The target is 2-oxo-4-hydroxy-4-carboxy-5-ureidoimidazoline decarboxylase from Gammaproteobacteria.

Target sequence: MMLTELNQLSEQHAQQQLSSCCAAERWVEGMVSLRPFESVEQLCQQADIVWQQLSEADYLQAFEAHPKIGDVSSLREKYANTKAIAANEQSGAQHAAEATLQRLAQLNQDYQDKFGFIFIVFATGKSAEQMLELLEQRIHNSREQEIANAAANQMQITNLRLQKLLEVVK

Starting binder sequence: QSLKEIYRRMMNMVIEIIERLFERIFERAAELNETPLGDHARIRELQREIEAYMARIEALIDMLEYLIELYRSQ

Folding the sequences together gives this model.
Amino acid sequence: MMLTELNQLSEQHAQQQLSSCCAAERWVEGMVSLRPFESVEQLCQQADIVWQQLSEADYLQAFEAHPKIGDVSSLREKYANTKAIAANEQSGAQHAAEATLQRLAQLNQDYQDKFGFIFIVFATGKSAEQMLELLEQRIHNSREQEIANAAANQMQITNLRLQKLLEVVK
Amino acid sequence: QSLKEIYRRMMNMVIEIIERLFERIFERAAELNETPLGDHARIRELQREIEAYMARIEALIDMLEYLIELYRSQ
């Protein structure tokens, strides 16, 4: 949609559109109240300002709203077990790329078990290896540090979602 | 040796395919997490693609288990 359309929507419809970019209700309310926005750039600046003023509870509300997929972790575990049996039978031919994704899946579950929320990372422009490196560093942080890191990454996700909503990017 | 080597090569080929499918899931999951939550059509499309890749992986894991048994029998 165009920025002018967003500025002219009813409060209810603007809330619906903005909540598609970030599910934190206090963020959505703040953004609706700041209309009209003068530019996409100014909108994104205000999005960051509103986000930075929020509480941990508001951040958790946004983190929990990420779309769900099926149980990939159980499938990876079954594969890892079967691959290990195959490797044992044939004395150990393994594919290096799979080790990165396997390790990444393992640490994602460990992260969620440790912190009580999923590993939030802005994935655009990052390889699986880069994401593994980030996760290996971040899993050792305190929960307070990870709330801050996850919030910073969520803001990048929210900005990309806003740009997609406003048809600035694909 | 020759049958055992054939089954070994088949196991390695299946493993390679499974790992490429997990890479596809990773790519689709990354896009899914950066798609606007109100774009229900795109979200459902990405979820269906992920589900299809998972179903293919599950079938290939079953094939890999069968190939292991054939390899053991040589």

Every structure and outcome here is a computed prediction, and none is a laboratory measurement.

## Candidate 1: Arg72 to Asp

Mutating binder Arg72 to Asp improves predicted binding over the starting design, the initial reference. The arginine, in helix 2, forms a salt bridge with target Glu89. Aspartate still touches Glu89 but puts like charges together, so the contacts do not explain the gain. This candidate becomes the reference.

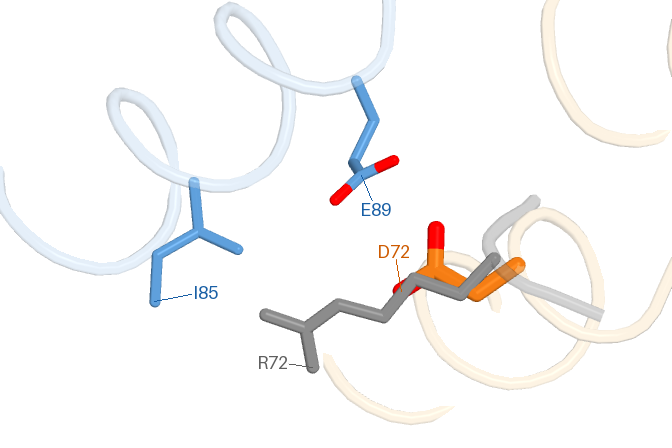
Arg72 to Asp, with the old side chain in gray, the new one in orange, and target Ile85 and Glu89 in blue. These views use one predicted model apiece and draw its polar contacts as dashes; only those that persist from model to model count as bonds in the text.

## Candidate 2: Phe26 to Ala

With binder Phe26 changed to Ala, the modelled interaction gets much weaker. The phenyl ring, on helix 1, rests against target Leu101, Leu104, Ala128 and Met131, and without it the binder cannot be placed reliably. A methyl group is probably too small to cover this hydrophobic patch. Phe26 stays.

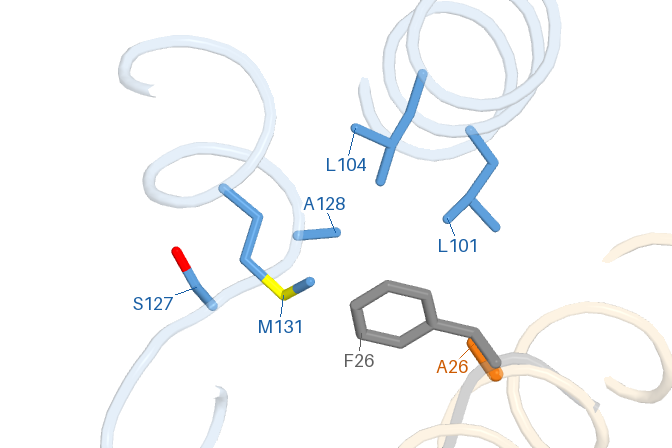
Phe26 to Ala, laid onto the reference pose, with target Leu101, Leu104, Ala128 and Met131.

## Candidate 3: Phe26 to Val

Changing binder Phe26 to Val reduces predicted binding. Valine only grazes target Arg76 and Met131, and the contacts with Leu101, Leu104 and Ala128 disappear. The loss is milder than with alanine, suggesting that reach matters here as well as hydrophobicity. The reference stands.

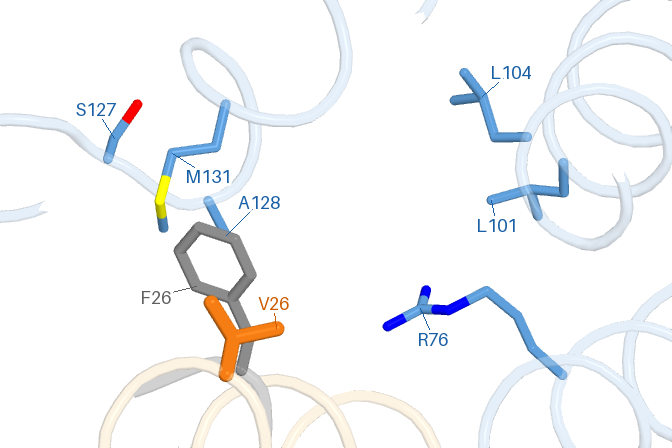
Phe26 to Val, with target Arg76, Leu101, Leu104, Ala128 and Met131.

## Candidate 4: Tyr71 to Arg

The modelled interaction gets stronger when binder Tyr71 becomes Arg. In helix 2, the tyrosine touches target Glu89 and hydrogen-bonds to its backbone, whereas arginine bonds to the backbone of target Ala86. Its flexible, donor-rich side chain may suit that carbonyl.

Elsewhere, binder Asn33 gains a hydrogen bond to target His66, and the backbones of binder Leu37 and Gly38 gain bonds to target Ser20. Binder Asn12 loses its bond to target Gln90, and binder Glu19 leaves target His95, so the effect need not be local. Arg71 is carried forward.

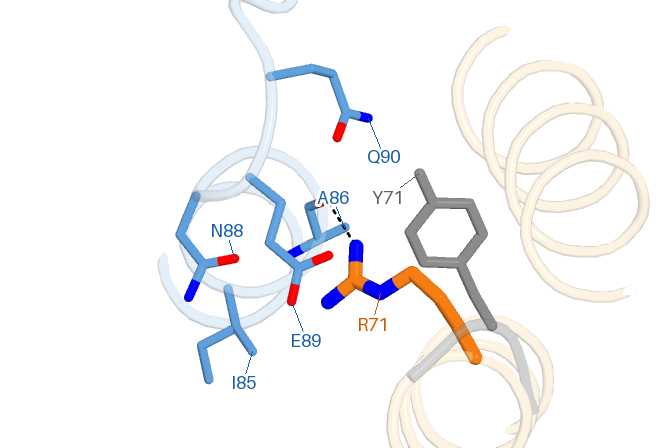
Tyr71 to Arg, with target Ile85, Ala86, Asn88, Glu89 and Gln90.

## Candidate 5: Ile15 to Met

Mutating binder Ile15 to Met leaves predicted binding essentially unchanged. Isoleucine, in helix 1, meets target Lys83, and methionine also reaches Tyr79. Meanwhile, binder Asn33 loses a hydrogen bond to target His66 and binder Glu34 loses contact with target Leu160, which may offset the addition. Ile15 is retained.

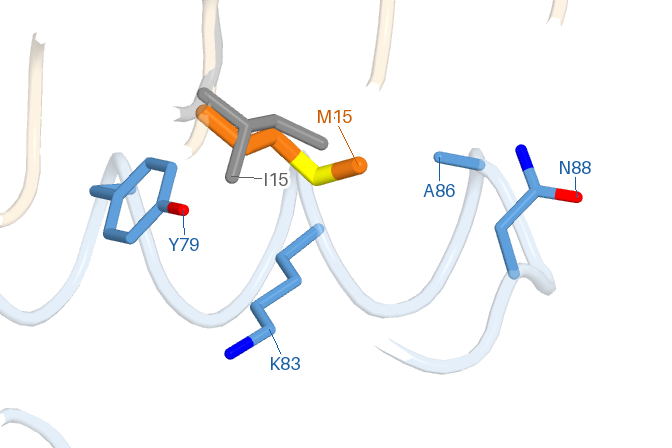
Ile15 to Met, with target Tyr79, Lys83, Ala86 and Asn88.

## Candidate 6: Leu32 to Lys

Changing binder Leu32 to Lys sharply reduces predicted binding. Near the end of helix 1, leucine lies against the nonpolar ring of target Pro67. The lysine variant yields no trustworthy model of the complex, but a plausible cause is the cost of bringing a charge into a hydrophobic contact. The mutation is dropped.

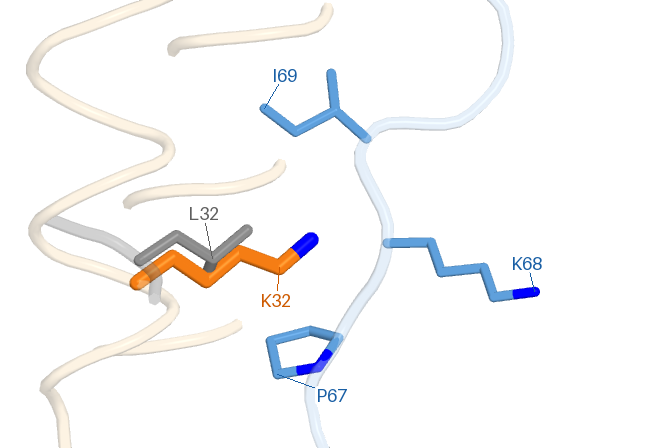
Leu32 to Lys, with target Pro67, Lys68 and Ile69.

## Candidate 7: Phe26 to Lys and Leu37 to Arg

Together, binder Phe26 to Lys and Leu37 to Arg make the modelled interaction far weaker. In the reference, Phe26 covers the patch around target Leu104. Leu37, in the loop between the binder's helices, nestles against target Ser20, Pro67 and Arg161 and hydrogen-bonds to Ser20 through its backbone.

The variant's placement is too uncertain to assign contacts. Both mutations charge a hydrophobic position, and Arg37 might also repel target Arg161, but their effects cannot be separated. Neither is kept.

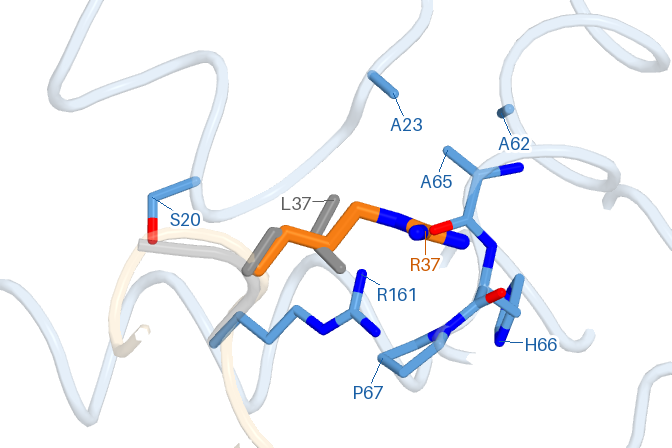
Leu37 to Arg, laid onto the reference pose, with target Ser20, Ala23, Pro67 and Arg161.

## Candidate 8: Ile57 to Trp

Predicted binding is greatly reduced when binder Ile57 becomes Trp. This helix 2 position touches target Leu75, and tryptophan extends to Arg76 as well. However, binder Phe22 loses target Leu75 and Tyr79 while picking up Leu101. The bulky indole seems to disturb neighbouring packing, at a cost that new contacts elsewhere do not repay. Ile57 stays.

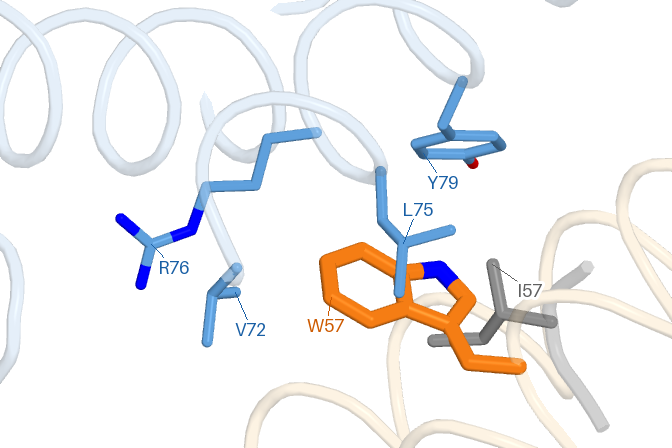
Ile57 to Trp, with target Val72, Leu75, Arg76 and Tyr79.

## Candidate 9: Glu16 to Asp

Shortening binder Glu16 to Asp improves predicted binding. The glutamate, in helix 1, has no consistent partner on the target, while aspartate hydrogen-bonds to target Gln94. Since the charge is the same, the gain probably comes from better placement of the carboxylate. Asp16 joins the reference.

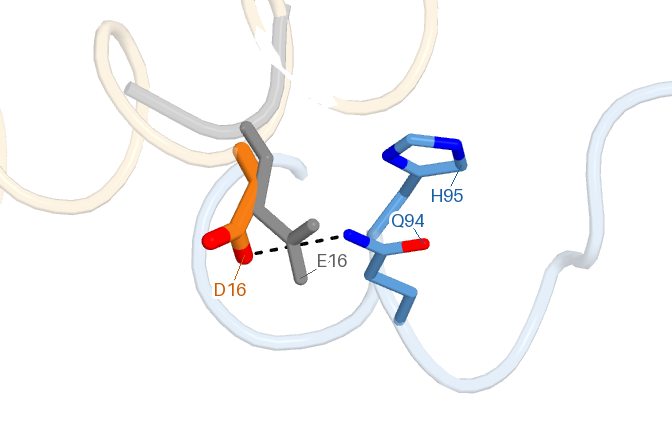
Glu16 to Asp, with target Gln94 and His95.

## Candidate 10: Gln47 to Tyr

Mutating binder Gln47 to Tyr weakens the modelled interaction severely. From helix 2, glutamine hydrogen-bonds to the backbone of target Lys68. With tyrosine, no dependable arrangement of the partners emerges. The large, rigid ring probably cannot reproduce the amide's bond in the space available, and the reference keeps Gln47.

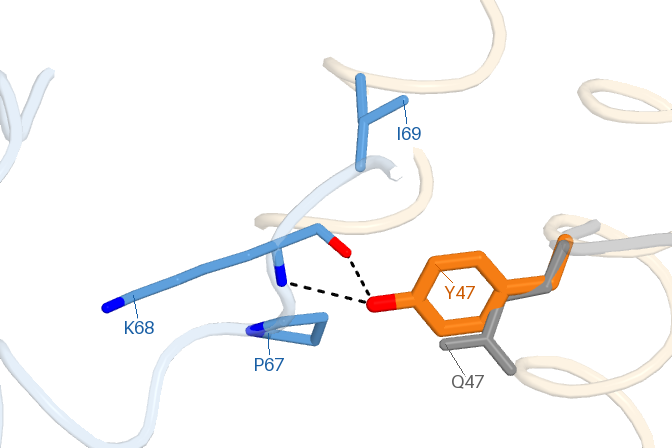
Gln47 to Tyr, with target Pro67, Lys68 and Ile69.

## Candidate 11: Phe22 to Val and Glu23 to Phe

Pairing binder Phe22 to Val with Glu23 to Phe greatly reduces predicted binding. In the reference, Phe22 sits among target Val72, Leu75, Arg76 and Tyr79, and Glu23 touches target Leu101. Val22 instead meets target Thr100 and Leu104, while Phe23 meets target Ala128 and Leu132.

Binder Ile25 also loses target Val72, and binder Phe26 trades target Leu101 for Leu132. This pattern suggests that helix 1 shifts across the surface, though neither mutation can be blamed alone. Both are discarded.

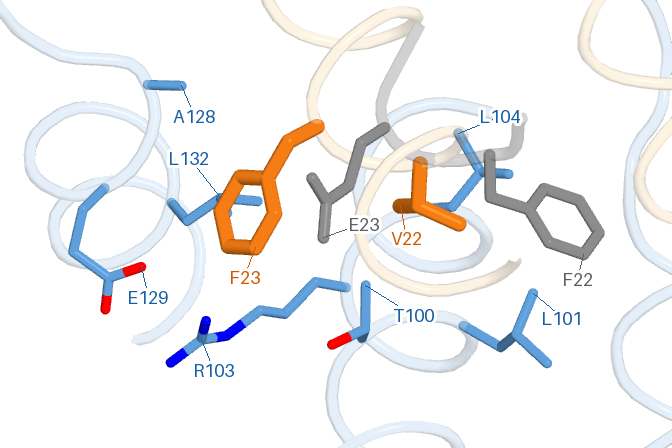
Phe22 to Val and Glu23 to Phe, with target Thr100, Leu101, Leu104, Ala128 and Leu132.

## Candidate 12: Glu19 to Asp

With binder Glu19 changed to Asp, the modelled interaction gets weaker. At this helix 1 position, either acid hydrogen-bonds to target Tyr79, forms a salt bridge with Lys83 and touches Glu98. Aspartate, however, loses the packing against Tyr79 and holds its negative charge close to Glu98. Either change could account for the loss, and the mutation is not kept.

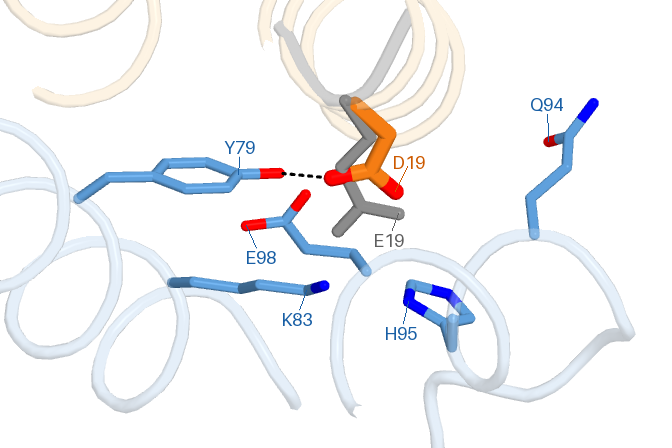
Glu19 to Asp, with target Tyr79, Lys83 and Glu98.

## Candidate 13: Arg8 to Gln

Predicted binding stays about the same when binder Arg8 becomes Gln. Early in helix 1, the arginine makes no persistent contact in the reference. Glutamine hydrogen-bonds to target Asn88 and the backbone of Ala86, which binder Met11 now touches too. Such bonds may do little more than replace bonds to water. Arg8 remains.

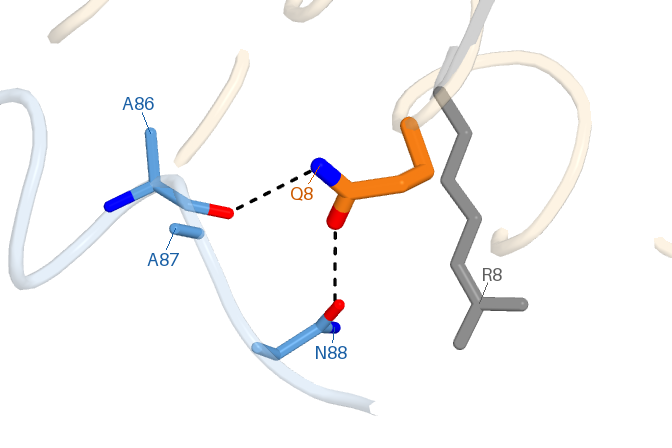
Arg8 to Gln, with target Ala86, Ala87 and Asn88.

## Candidate 14: Glu19 to Arg and Ala30 to Asn

Combining binder Glu19 to Arg with Ala30 to Asn strengthens the modelled interaction. Position 19 gives up its bonds to target Tyr79 and Lys83 and now lies against Gln94 and Glu98. Further along helix 1, Asn30 makes fuller contact with target Ala123, which alanine only brushes. Binder Glu65 also comes to touch target Thr82.

A positive charge may suit the surroundings of target Glu98, consistent with the Asp19 result, although no salt bridge appears. Asn30 could equally supply the gain. Both mutations enter the reference.

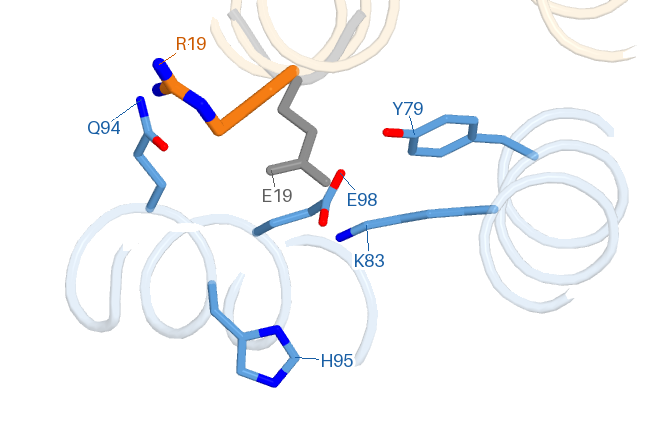
Glu19 to Arg, with target Tyr79, Lys83, Gln94 and Glu98.

## Candidate 15: Phe26 to Tyr and Ala29 to Leu

Mutating binder Phe26 to Tyr and Ala29 to Leu reduces predicted binding by a wide margin. Tyrosine keeps target Leu101, Leu104 and Ala128 but loses Met131. A helical turn away, leucine presses against target Ile69, which alanine scarcely reaches, and binder Met54 loses target Gly70. The hydroxyl may fit the hydrophobic patch poorly, or the leucine may crowd the target loop. The pair cannot distinguish these causes, and neither mutation is retained.

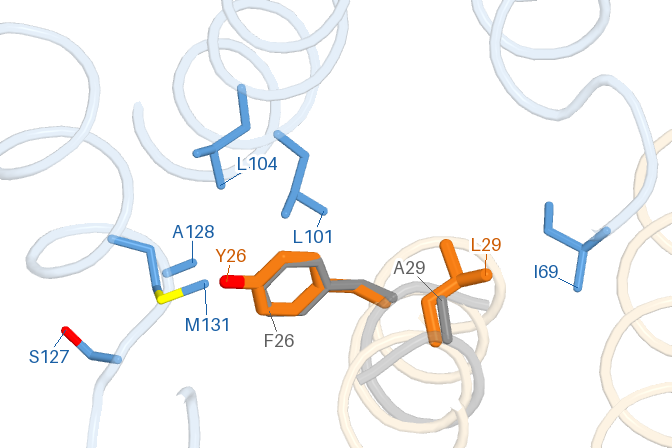
Phe26 to Tyr and Ala29 to Leu, with target Ile69, Leu101, Leu104, Ala128 and Met131.

## Candidate 16: Ile15 to Met

In the updated reference, binder Ile15 to Met makes no appreciable difference to predicted binding. Isoleucine now touches target Lys83 and Asn88, and methionine exchanges these for Tyr79 and Gln90, while binder Met11 gains target Ala86. The trade appears roughly even, and Ile15 stays.

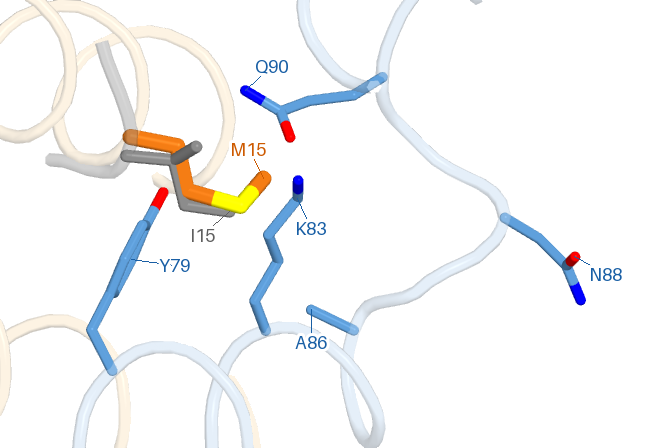
Ile15 to Met, with target Tyr79, Lys83, Ala86, Asn88 and Gln90.

## The resulting design

Candidate 14 is the best overall, carrying Glu16 to Asp, Glu19 to Arg, Ala30 to Asn, Tyr71 to Arg and Arg72 to Asp. Its predicted binding is greatly improved over the start, and its interface is modelled with confidence.

Final binder sequence: QSLKEIYRRMMNMVIDIIRRLFERIFERANELNETPLGDHARIRELQREIEAYMARIEALIDMLEYLIELRDSQ

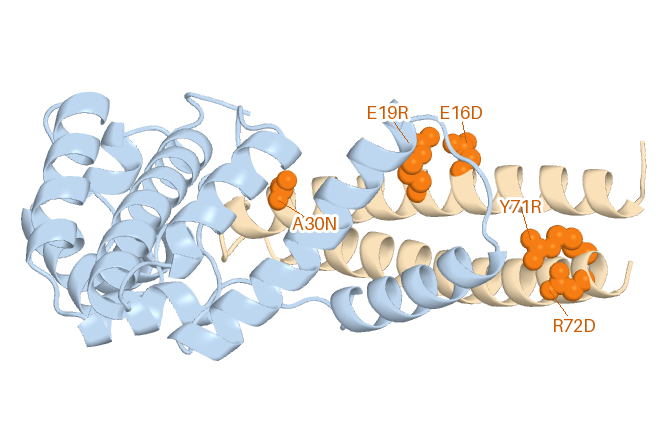
The final complex, with the target in pale blue, the binder in pale orange and the side chains that differ from the start as orange spheres.

The predictions favor a binder that preserves its hydrophobic contacts: Phe26 on the patch around target Leu104, Leu32 on target Pro67 and a compact Ile57 on target Leu75. Binder Phe22 and Leu37 also look important, though each is changed only in a pair. Among polar contacts, the predictions favor the amide of binder Gln47 at the backbone of target Lys68. Binder Asn33 and Glu34 supply further hydrogen bonds but are untested.

The predicted gains come from polar binder residues: Asp16 near target Gln94, Arg71 at the backbone of target Ala86, Arg19 together with Asn30, and the unexplained Asp72. Binder position 15 accepts Ile or Met, and position 8 Arg or Gln. The changes to avoid are shrinking Phe26, charging the hydrophobic contacts, placing large rings at positions 47 or 57, combining Tyr26 with Leu29, and setting Asp19 beside target Glu98.